Side-chain swaps in a minibinder against Lipoprotein

A lone tryptophan, the only one in the target sequence, sits beside a phenylalanine on the mostly helical binding site of Lipoprotein. The binder facing it is a 63-residue minibinder with three helices.

Target sequence: MKRFCCAFLLTISCAAGAMSQTRVYEGTEAGALRCANMMALTAIVLSDTDRMGEQEKDVMIGISFLILQGHVSGTWAEKKAALEVVRDRRGVQETLDDFERLAEQCLRDFPIN

Starting binder: MKKKNKKVIKKGKELKKKAKENPEEVEQKFKKAWEEMMENLDLFKKGEGPMTREEVEEFLDKN

Predicted starting complex, target first:
Amino acid sequence: MKRFCCAFLLTISCAAGAMSQTRVYEGTEAGALRCANMMALTAIVLSDTDRMGEQEKDVMIGISFLILQGHVSGTWAEKKAALEVVRDRRGVQETLDDFERLAEQCLRDFPIN
Amino acid sequence: MKKKNKKVIKKGKELKKKAKENPEEVEQKFKKAWEEMMENLDLFKKGEGPMTREEVEEFLDKN
């Protein structure tokens, strides 16, 4: 029996893994991901630096996750991978600039009702 | 919530000023915050926290 099946199976596995990790979000969904990232991270740091209470922090984190749930398609694994891309592309200054400019608009653009 | 949004944005401006004065400290806080965010996301997927959907909606409805 020729056992090149291991190489064949490895090829299939590599293709499947690559496809599941390379989802690209554009437009409105990319905006929702940026909104969720900036709101949750900024709230946690504000709380850690005594600029926001724990309850307000928890609400902001909750809002961020509800935005991901309601306004970003795909699996939670795909959404988390996309958040990692946002984290890697947007540093602290860009995240804080986004928060200042866009926090109120994010809540209007991505209602969580 | 509108009044609280303006207060939160003002606090974000204060943090932005701190990040310019001591960027290494604030960068480390954001790295730590990412880990906390990811831990809370795992709990959220299970319906456990930091607040449930119902709790967030109730908070927003009252404000």

All structures and binding outcomes here are computed, not measured. Each trial alters the working design, meaning the best binder so far, and its swaps carry forward only where I say so. Swaps always refer to the binder, and target residues are marked as such.

1. The predicted interaction between the target and the K16R/F59L variant suffers. On helix 1, arginine keeps the lysine's salt bridges to target D97 and E100, while on helix 3, leucine meets target Q55 and V59 just as phenylalanine does. These contacts don't explain the loss, and neither swap can be blamed alone.

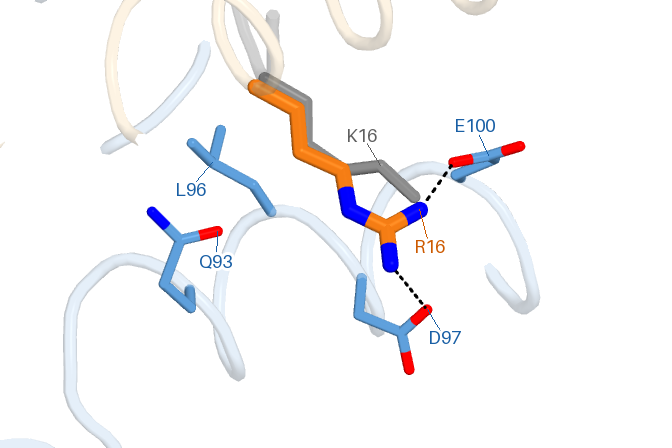
K16R near target L96, D97 and E100, with the old side chain gray, the new one orange and target residues blue. Each close-up shows one of several predicted models, with close polar atoms joined by dashes; the description keeps to bonds found in a majority of the models.

2. Introduced into the working design, M37I/E57D produces a large loss in predicted binding. Isoleucine on helix 2 picks up target I44 but no longer reaches target L83, and the shorter aspartate on helix 3 gives up a faint contact with target I112 and N113. A β-branched residue may fit poorly where flexible methionine sits, though the pair leaves that unresolved.

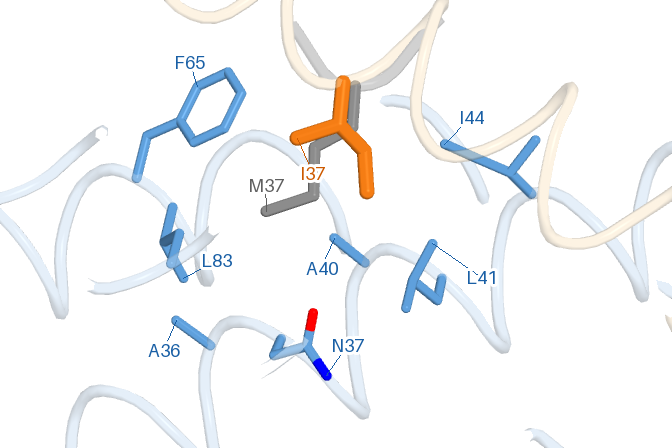
M37I among target A40, L41, I44, F65 and L83.

3. Against the working design, L41F is predicted to leave binding about the same. Leucine on helix 2 rests against target F65 and W76, and phenylalanine extends that reach to target L68, K80 and L83. Touching more residues brings no evident advantage, so leucine stays.

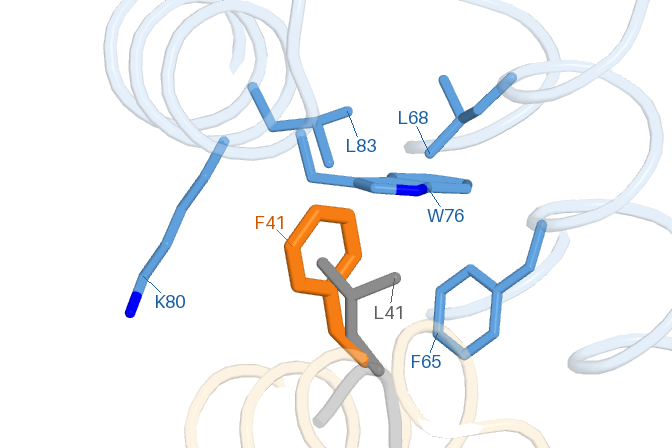
L41F with target F65, L68, W76, K80 and L83.

4. The modelled interaction between the target and the F44W variant benefits. Phenylalanine on helix 2 contacts target F65, L66, Q69 and W76, whereas tryptophan lies over target G62, F65 and L66. Glycine leaves a hollow on a helix surface, which the broader indole ring plausibly covers. F44W joins the working design.

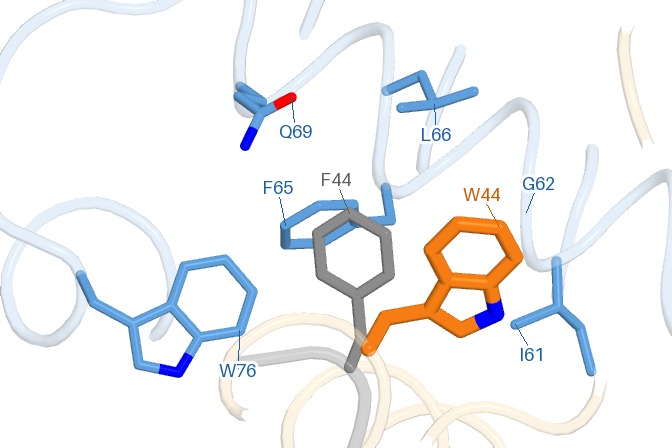
F44W beside target G62, F65, L66, Q69 and W76.

5. Put into the working design, K16Q produces a loss in computed binding. Glutamine still touches target L96, but a hydrogen bond to target D97 replaces the salt bridges to D97 and E100. This acidic patch probably prefers a positive partner, although trial 1 shows that keeping the charge does not by itself protect a variant.

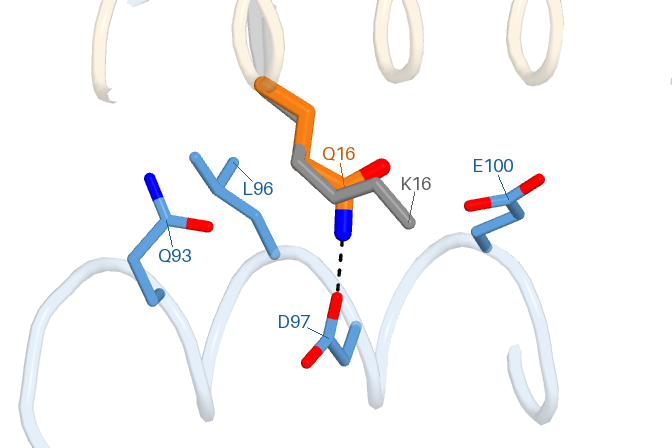
K16Q facing target L96, D97 and E100.

6. Compared with the working design, L41W is predicted to make a poorer binder. Tryptophan keeps target F65, L68 and W76 and adds target K79, K80 and L83. Next door, however, binder D42 loses its hydrogen bond to target W76 and its salt bridge to target K80, so the bulky ring may be displacing useful polar contacts.

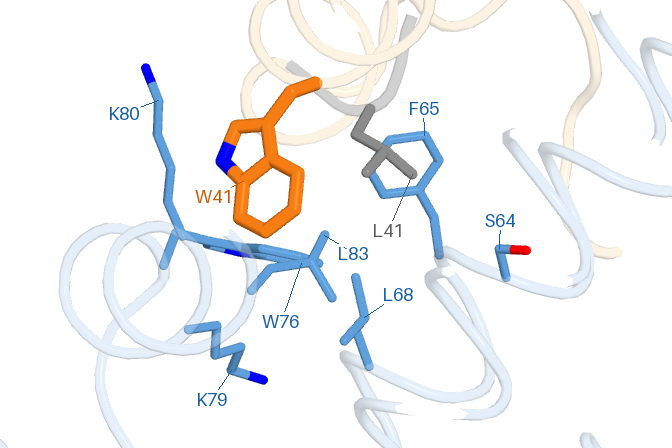
L41W among target F65, L68, W76, K79, K80 and L83.

7. The predicted interaction between the target and the V56S variant suffers badly. Valine on helix 3 only grazes target V59, G62, I63, L66 and I112, and serine makes no lasting contact. Such light contacts hardly explain a drop this large. A hydroxyl may be unwelcome in these nonpolar surroundings, or valine may help seat the helix.

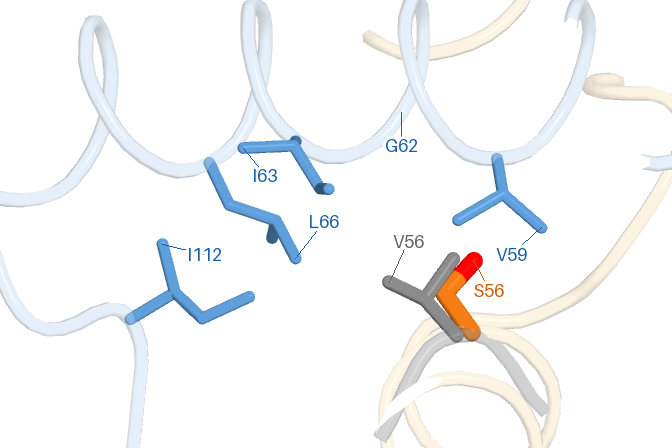
V56S near target V59, G62, I63, L66 and I112.

8. In the working design, A19L/F30I produces a large loss in modelled binding. Leucine on helix 1 engages target L96 and F99, where alanine only skims target V92, Q93 and L96. Isoleucine on helix 2 keeps the phenylalanine's partners, target L41, V45, V92 and L96. Both swaps reshape the packing around target L96, so crowding, loss of the ring or both could be responsible.

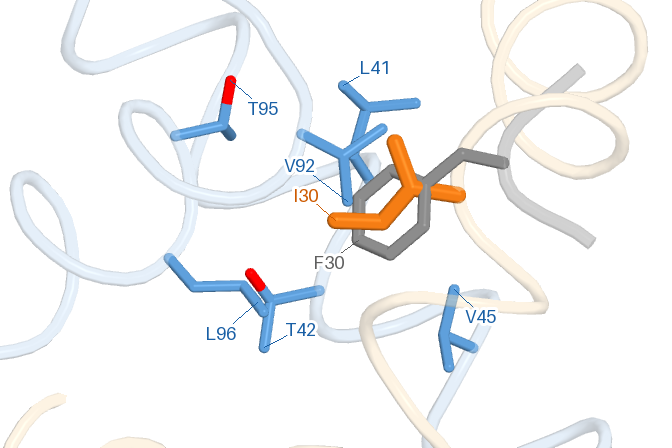
F30I against target L41, V45, V92 and L96.

9. Against the working design, M1V is expected to leave binding essentially unchanged. The N-terminal methionine has just a glancing contact with target M60, and valine has no consistent partner. There seems to be little at stake here, and methionine is retained.

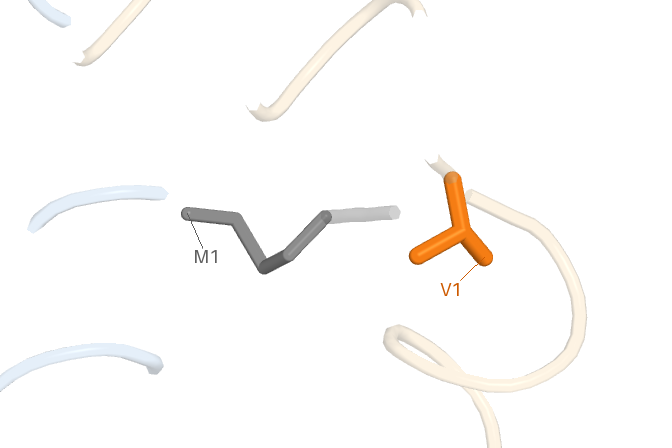
M1V with the old binder laid onto the new pose and no target residue close enough to draw.

10. The computed interaction between the target and the W44A variant suffers. Alanine keeps contact with target F65 but cannot reach target G62 or L66. Binder V56 picks up both without making good the loss, which supports the idea that this surface wants a broad side chain at position 44.

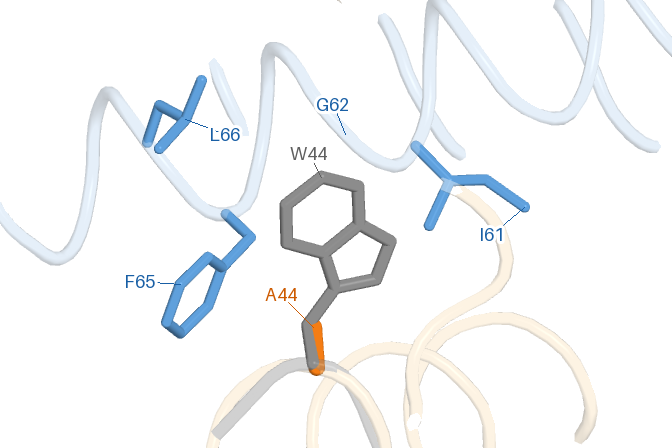
W44A beside target I61, G62, F65 and L66.

11. Introduced into the working design, K11A/A33Q lowers predicted binding. Lysine on helix 1 lies along target L46 and R51, which alanine scarcely reaches. On helix 2, glutamine meets target I44 as alanine does, adding polar bulk without a new partner. Either change could account for the result.

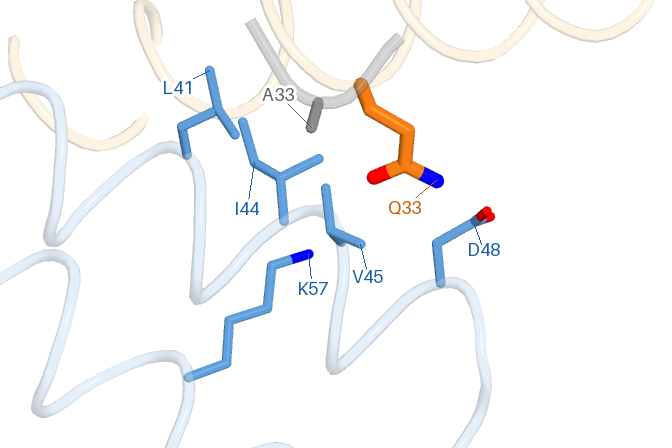
A33Q near target I44, V45, D48 and K57.

12. Relative to the working design, N5M/K18E is predicted to make a better binder. Asparagine at position 5 touches target E104, and methionine also reaches the nonpolar target residues M60 and L107. Further along helix 1, glutamate turns a like-charge encounter with target R51 into a salt bridge. Both changes make chemical sense, but their shares can't be separated, and both carry forward.

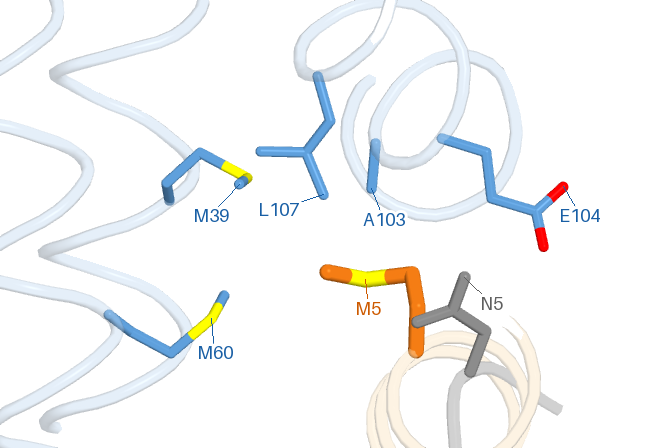
N5M among target M39, M60, A103, E104 and L107.

13. The modelled interaction between the target and the A33M variant suffers. Methionine extends from the alanine's partner, target I44, to target V45 and D48, while binder K29 loses its contact with target V45. Position 33 probably sits too close to the target helix for a long side chain, which would also fit the glutamine in trial 11.

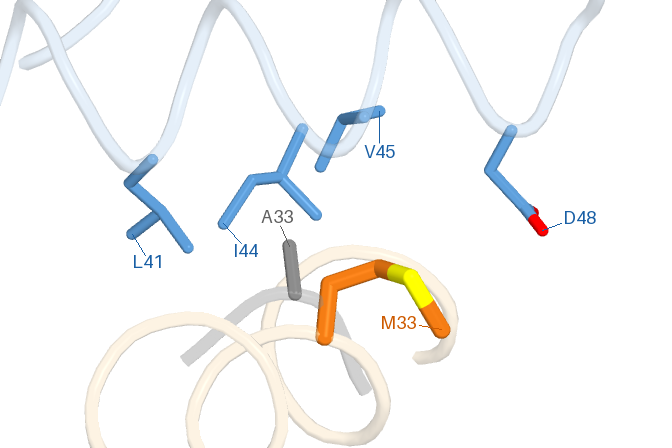
A33M against target L41, I44, V45 and D48.

14. Placed in the working design, W44I produces a loss in predicted binding. Isoleucine touches target I61 and F65 but lets go of target G62, and binder R53 loses its hydrogen bond to target Q69. Phenylalanine, alanine and isoleucine all trail tryptophan, suggesting that a wide, flat shape matters beyond simple hydrophobicity.

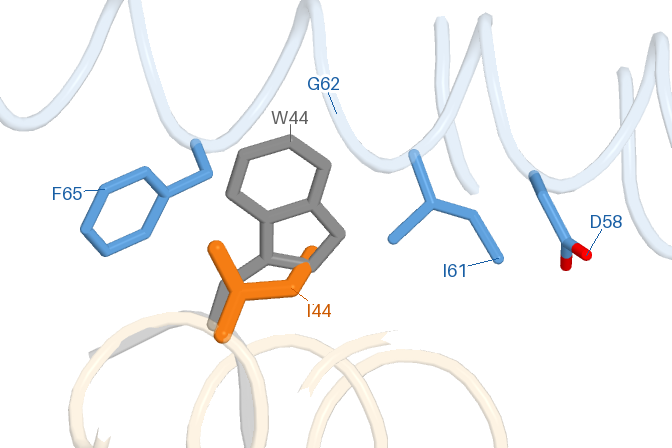
W44I with target D58, I61, G62 and F65.

15. Against the working design, K20N/K29S is predicted to give a poorer binder. Asparagine on helix 1 turns a marginal contact with target Q93 into a hydrogen bond. Serine on helix 2 keeps target V45 but loses target T49 and the salt bridge to target D48. That lost pairing is a plausible cause, though K29S is not tested alone.

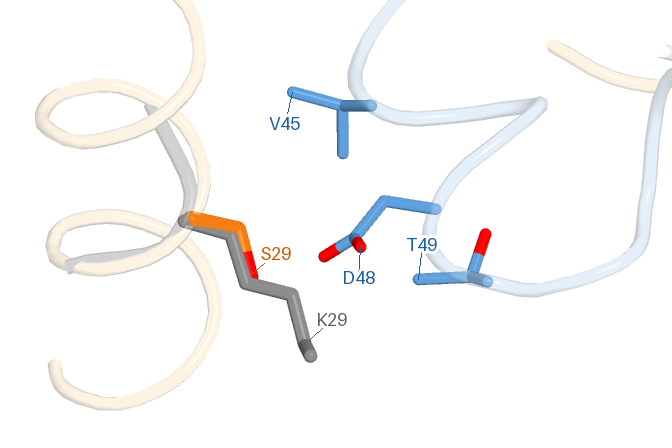
K29S facing target V45, D48 and T49.

16. The computed interaction between the target and the N40V variant is essentially unaffected. Asparagine and valine both lean on target I61 from helix 2, and the more hydrophobic residue finds no additional partner. The position appears to tolerate either, and asparagine stays.

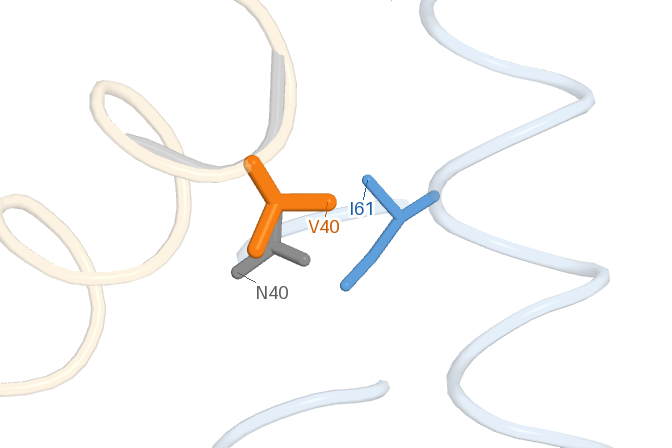
N40V next to target I61.

17. Introduced into the working design, M37S/V56Y weakens modelled binding. Serine largely withdraws from target A40 and L41, which methionine contacts. Tyrosine spreads beyond the valine's partner, target L66, to target V59, I63 and I112, while binder L60 loses target I63. The cost could come from a gap at position 37, crowding at position 56 or both.

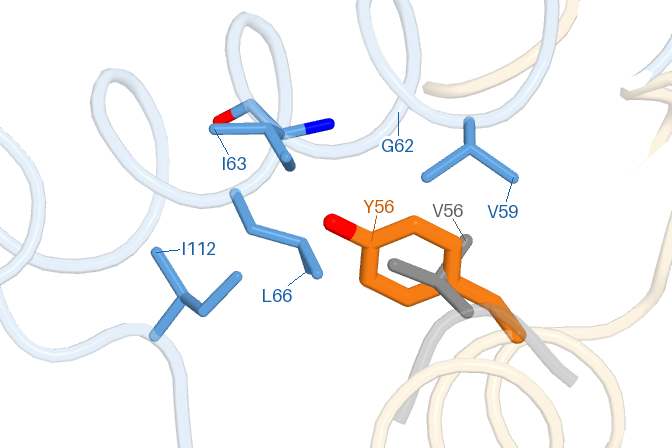
V56Y among target V59, I63, L66 and I112.

18. Compared with the working design, K4F is predicted to make a better binder. Lysine on helix 1 only brushes target E56, whereas phenylalanine settles against target E56, V59 and M60. Nearby, binder M5 trades target E104 for target M39 and A103, and binder K7 gains a salt bridge to target E56. The ring probably extends the nonpolar cluster around binder M5, and the swap is kept.

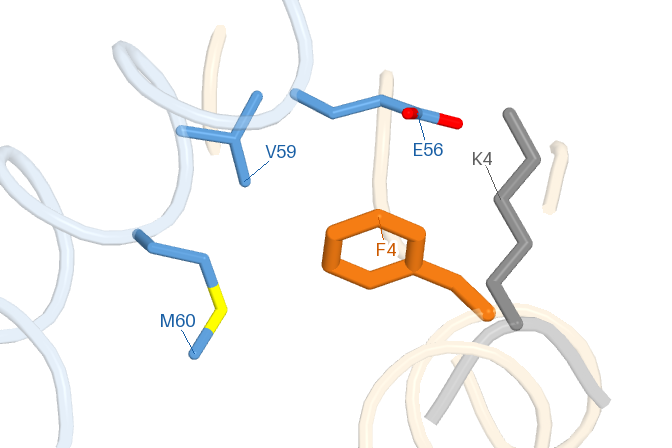
K4F beside target E56, V59 and M60.

The best design overall carries K4F/N5M/K18E/F44W. Its predicted binding is far better than that of the starting binder, and its interface is modelled with confidence.

Final binder: MKKFMKKVIKKGKELKKEAKENPEEVEQKFKKAWEEMMENLDLWKKGEGPMTREEVEEFLDKN

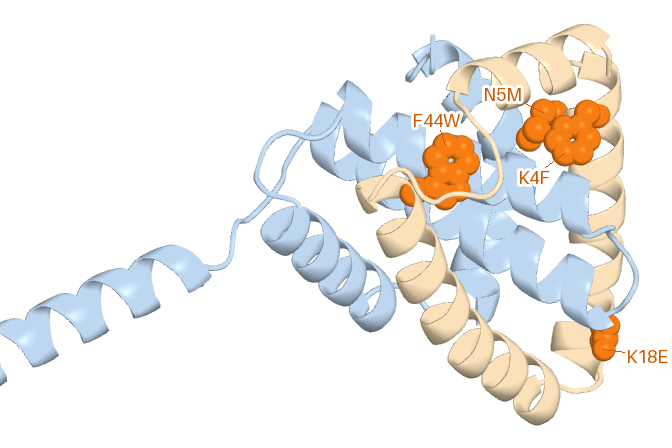
The whole final complex, with the target pale blue, the binder pale orange and side chains that differ from the start as orange spheres.

On helix 1, the predictions favor large nonpolar side chains near the N-terminus and matched charges further along. Binder F4 and M5 cover the patch around target M60, binder K16 pairs with target D97 and E100, and binder E18 pairs with target R51. The support for M5 and E18 is joint, while F4 and K16 each have a single-swap comparison behind them.

On helix 2, they favor tryptophan at position 44 over target G62 and F65, a small alanine at 33 against target I44, and leucine or phenylalanine at 41 beside target W76. On helix 3, valine is the best residue tried at 56, near target L66. Binder K11, K29, F30 and M37 also look worth keeping, though that evidence comes only from paired swaps. Positions 1 and 40 accept valine with little predicted effect.

The changes to avoid, going by these models, are removing the charge at binder position 16, shrinking 44, putting serine at 56, lengthening 33 and enlarging 41 to tryptophan. Extra bulk appears to help where it covers open nonpolar surface on the target, and to hurt where the fit is already close.